# Designing a minibinder against Cmr5

The target is the CRISPR type III-B/RAMP module-associated protein Cmr5, from Bacillota: MANLNIDSFVNLLGFNINKGCNNDEKRGFIDKALGVLVNDGVYAYYVFCKAKSKDNNKKSEETEKNDSSIEKIFIEYVVNEINNTKDLKEYFKNELKENNGKINYELFFRNLSKDLHKLLFFRDILERALIYARYHAKAAKKGGSNG

The starting design is a 66-residue minibinder: MPETYREAIAALKELEPEEAIDAFVDIVLPLMESQEEKQAIVDIFRETAPPEFAEAVDELEKMVNQ

The site on Cmr5 is mostly helical. Tyr43, Ala44, Val47, Phe48 and Ala51 form a largely hydrophobic patch, bordered by charged residues including Asp40, Lys52, Lys54, Asp55 and Glu106. The binder meets it mainly with its first two helices.

All structures and outcomes here are computed, and none is an experimental measurement. Each variant is made from, and compared with, the best design so far, called the template.

## 1. What do Ala11Trp and Glu19Lys do together?

The pair is predicted to be harmful, and the starting design remains the template. There, binder Ala11 sits against target Ala44, Val47 and Phe48, while binder Glu19 forms a salt bridge with target Lys52. The variant cannot be placed reliably. Tryptophan may crowd the patch and lysine may repel Lys52, but their effects cannot be separated.

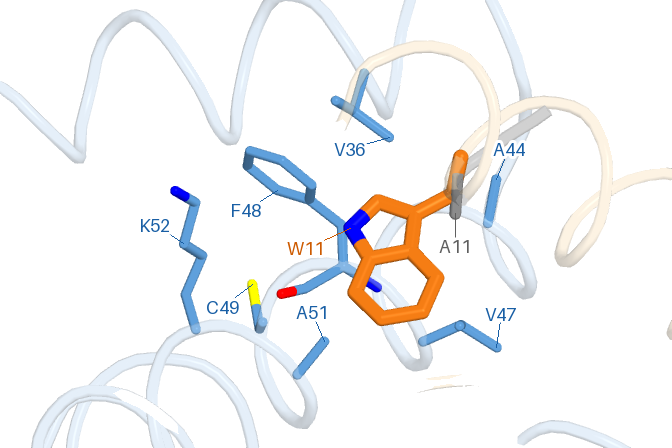
Ala11Trp, laid onto the template's pose near target Ala44, Val47 and Phe48, with the old side chain gray, the new one orange and target residues blue. These views use one predicted model apiece and draw its polar contacts as dashes; only those that persist from model to model count as bonds in the text.

## 2. How does Glu14His fare?

It is computed to be strongly favorable and becomes the template. Glu14, in the binder's first helix, touches target Phe48 but lies near the similarly charged target Asp40. Histidine keeps the Phe48 contact, adds target Val36 and hydrogen-bonds to Asp40. Trading repulsion for a hydrogen bond probably explains much of the gain.

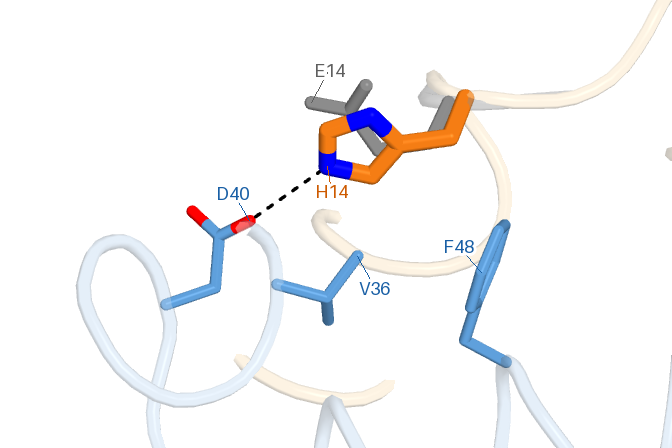
Glu14His beside target Val36, Asp40 and Phe48.

## 3. What follows from Glu7Asp with Glu19Pro?

This combination is computed to be unfavorable and is dropped. Binder Glu7 hydrogen-bonds to the backbone of target Val42, Tyr43 and Ala44. Aspartate, perhaps too short, loses those bonds and the contact with target Gly41. In the binder's second helix, Pro19 gives up the salt bridge to target Lys52. Binder Leu15 also loses Lys52, while binder Ala23 gains target Ala51. Either replacement could be responsible.

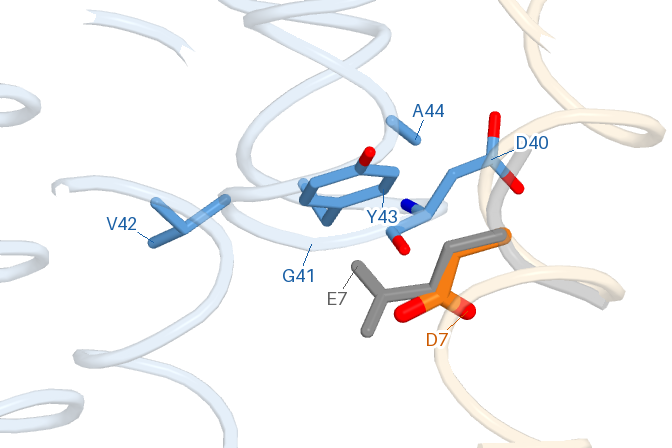
Glu7Asp near target Gly41, Val42, Tyr43 and Ala44.

## 4. What is the effect of Ala8Ile?

It is predicted to be very harmful, so alanine stays. Ala8, in the binder's first helix, only grazes target Tyr43 and Val47. With isoleucine no dependable arrangement emerges, suggesting too little room for a branched side chain.

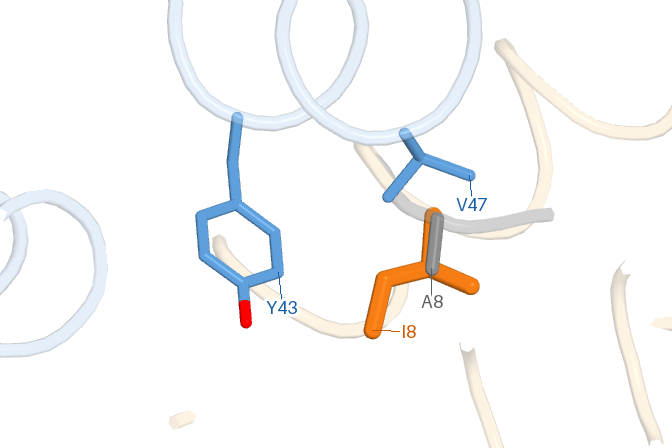
Ala8Ile next to target Tyr43 and Val47.

## 5. How do Ala10Ser and Leu31Phe compare with the template?

Together they are predicted to be harmless, but bring no gain and are not kept. Binder Ser10 touches target Asp40 as alanine does. Binder Phe31 retains leucine's contact with target Glu106 and also reaches target Arg110, so an added contact need not mean a better design.

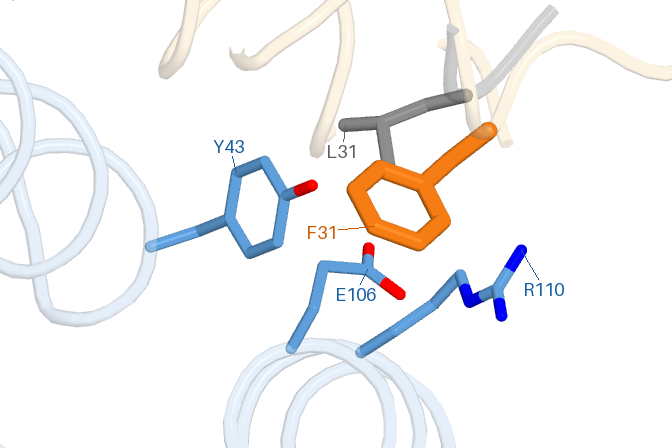
Leu31Phe with target Tyr43, Glu106 and Arg110.

## 6. What happens with Leu12Tyr?

The replacement is computed to be strongly unfavorable, and the template stands. Binder Leu12 only brushes target Val47, yet the variant has no trustworthy pose. So slight a contact does not explain the result; leucine may instead support the binder's own fold.

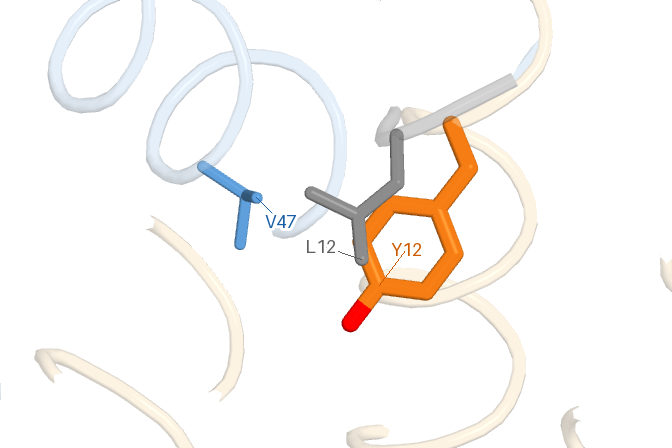
Leu12Tyr near target Val47.

## 7. What does Ile27Asp do?

Aspartate here is predicted to be very harmful and is discarded. Ile27, in the binder's second helix, rests against target Lys50, Ala51 and Lys54, whereas the variant finds no convincing placement. Although lysines carry positive charge, their long hydrocarbon stems and the neighboring alanine probably suit a nonpolar partner.

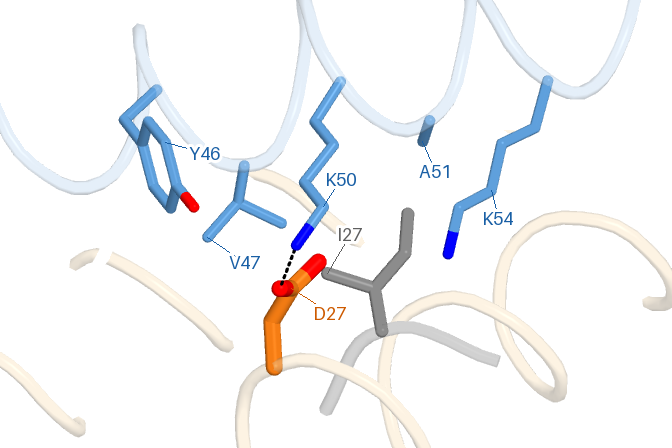
Ile27Asp among target Lys50, Ala51 and Lys54.

## 8. What comes of pairing Glu7Gln with Lys62Arg?

The pair is predicted to be helpful, and both enter the template. Binder Gln7 keeps the hydrogen bonds to the backbone of target Val42, Tyr43 and Ala44, and adds contact with target Asp40. A neutral amide plausibly suits that acidic neighbor better. Position 62, in the binder's fourth helix, makes no lasting target contact with either side chain, though a contribution cannot be excluded.

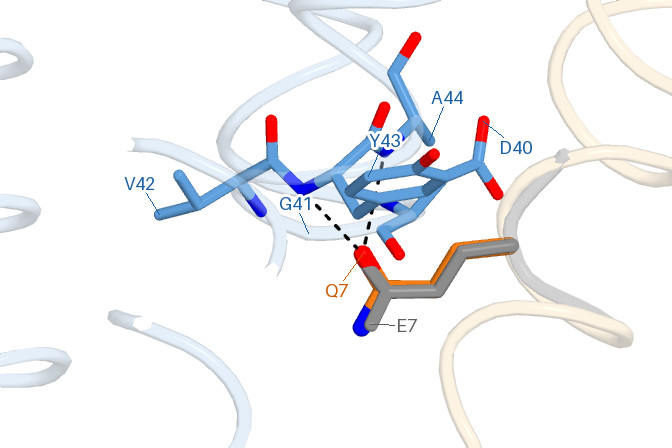
Glu7Gln beside target Asp40 through Ala44.

## 9. How does a variant with Leu12Gln and Asp22Ser fare?

It is computed to be strongly unfavorable and is set aside. Binder Leu12 and Asp22 make only glancing contact with target Val47 and Lys54, respectively, and the variant cannot be positioned reliably. These contacts leave the cause unclear, though losing a hydrophobic residue at 12 might unsettle the binder.

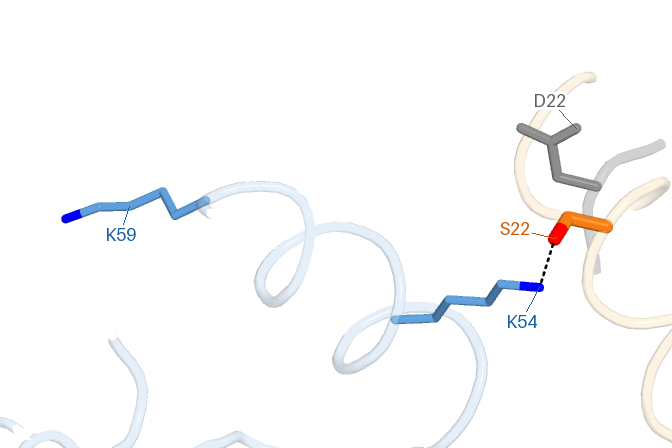
Asp22Ser near target Lys54 and Lys59.

## 10. What is the result of Gln7Gly?

Glycine is predicted to be very harmful, so the binder keeps Gln7. Without the side chain, the hydrogen bonds to the target backbone vanish, leaving faint contact with target Tyr43 and Ala44. This suggests an anchoring role, although glycine may also weaken the binder's helix.

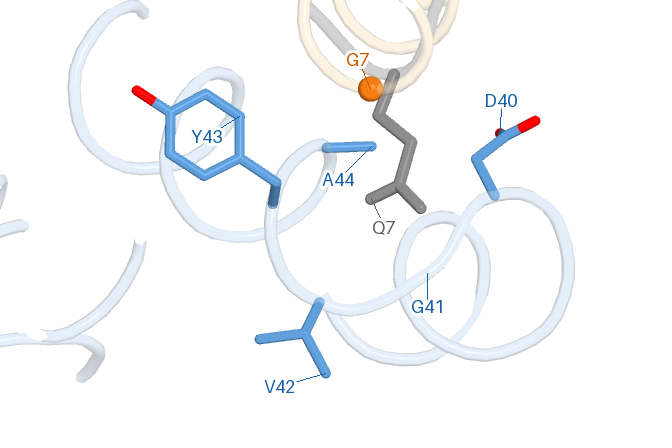
Gln7Gly facing target Asp40 through Ala44.

## 11. What do Gln7Glu and Leu12Met do in combination?

They are computed to be unfavorable, and neither is retained. Binder Glu7 preserves the backbone hydrogen bonds but loses target Asp40, while binder Met12 lacks leucine's light touch on target Val47. The result fits a preference for glutamine at 7 without isolating it.

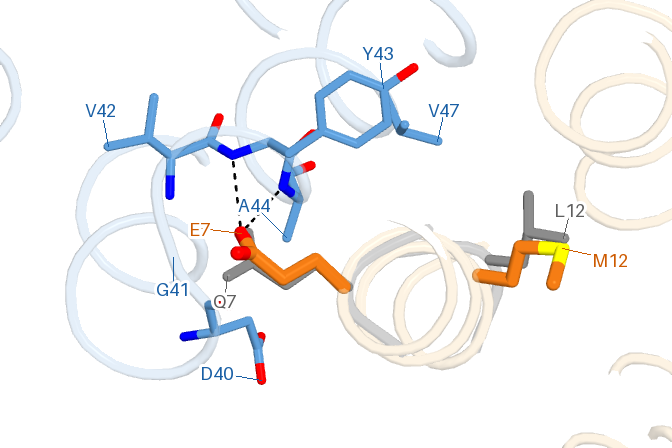
Gln7Glu and Leu12Met with target Asp40 through Ala44 and Val47.

## 12. How does Asp22Ala affect the design?

It is predicted to be harmless but no improvement, leaving the template unchanged. Binder position 22 loses its marginal contact with target Lys54, and binder Leu15 loses target Ala51. Aspartate thus looks dispensable, which points toward Leu12Gln as the problem in variant 9, although serine and alanine need not behave alike.

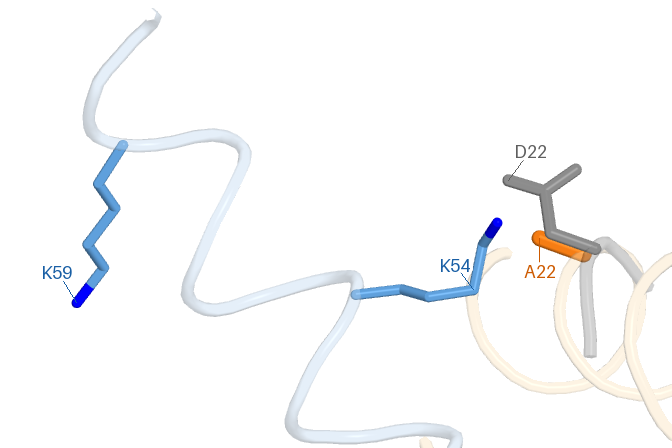
Asp22Ala near target Lys54 and Lys59.

## 13. What happens with Leu31Asn?

This replacement is computed to be favorable and is carried forward. Asn31, in the binder's second helix, touches target Glu106 just as leucine does, so the contacts do not explain the gain. A small polar side chain may be more comfortable at this charged edge.

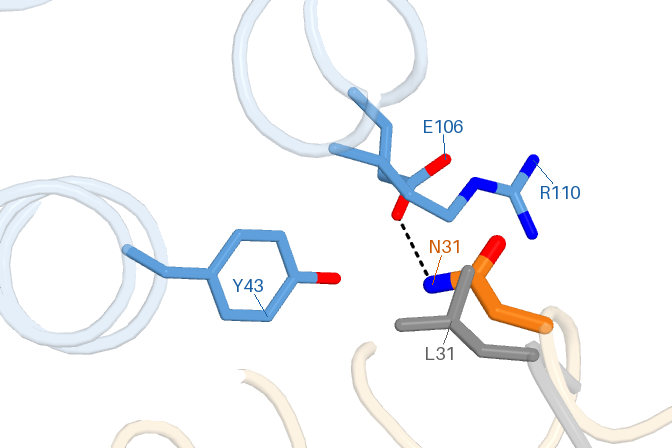
Leu31Asn with target Tyr43, Glu106 and Arg110.

## 14. What follows from Glu19Ala?

The change is computed to be neutral, and the template keeps Glu19. Alanine removes both the salt bridge to target Lys52 and the like-charge encounter with target Asp55, effects that may cancel. Binder Leu15 also loses its contact with target Ala51.

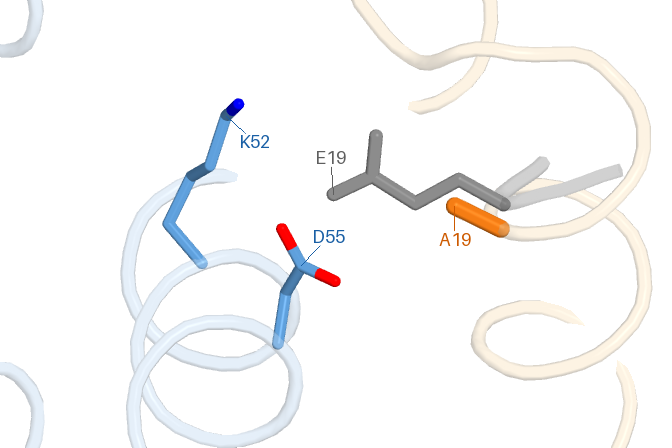
Glu19Ala beside target Lys52 and Asp55.

## 15. How does Ala10Ile fare?

It is predicted to be very harmful and is not adopted. Both binder side chains lie against target Asp40, so the contacts offer no clear explanation. Since serine is tolerated in variant 5, isoleucine's bulky, nonpolar branch may be a poor match for this spot.

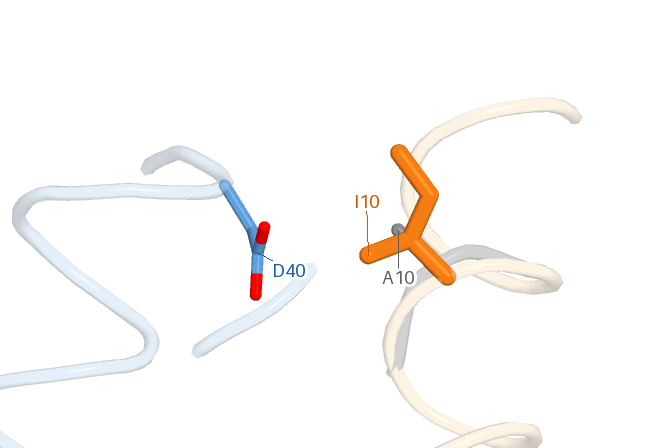
Ala10Ile next to target Asp40.

## 16. What is the effect of Ala23Leu?

Leucine is computed to be strongly unfavorable, so the template stands. Ala23, in the binder's second helix, lightly touches target Ala51, and the variant yields no reliable pose. As at binder position 8, a larger side chain may hold the two surfaces apart.

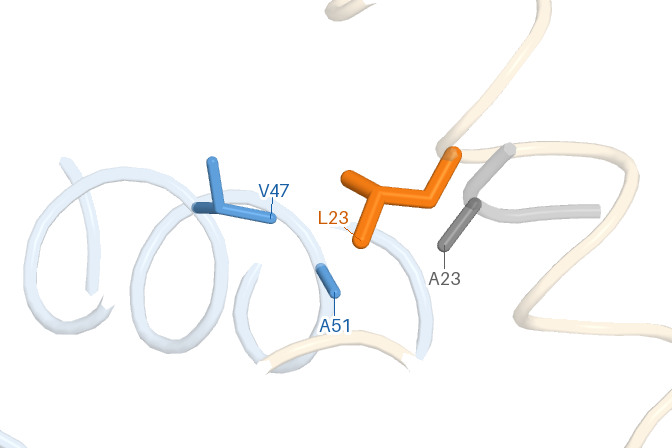
Ala23Leu near target Val47 and Ala51.

## Which design comes out best?

Variant 13, carrying Glu7Gln, Glu14His, Leu31Asn and Lys62Arg, is predicted to be far better than the start, with a confidently modelled interface: MPETYRQAIAALKHLEPEEAIDAFVDIVLPNMESQEEKQAIVDIFRETAPPEFAEAVDELERMVNQ

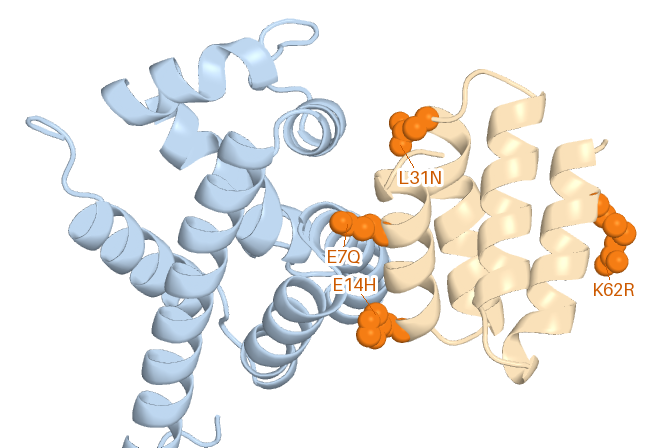
The whole final complex, with the target pale blue, the binder pale orange and side chains that differ from the start as orange spheres.

## What does Cmr5 want from a binder?

Near target Asp40, the predictions favor hydrogen-bonding side chains without negative charge: histidine at binder position 14 and, less certainly, glutamine at 7, long enough to reach the backbone of target Val42 through Ala44. Binder Ala11, Leu15 and Ile27 cover the hydrophobic patch, and binder Asp26 pairs with target Lys54, though Leu15 and Asp26 are untested. Asparagine is favored at binder position 31, while 19 and 22 each tolerate alanine.

Within the binder, the predictions argue against bulk at 8, 10, 23 and possibly 11, against glycine at 7 or aspartate at 27, and against replacing Leu12, even though it scarcely meets the target.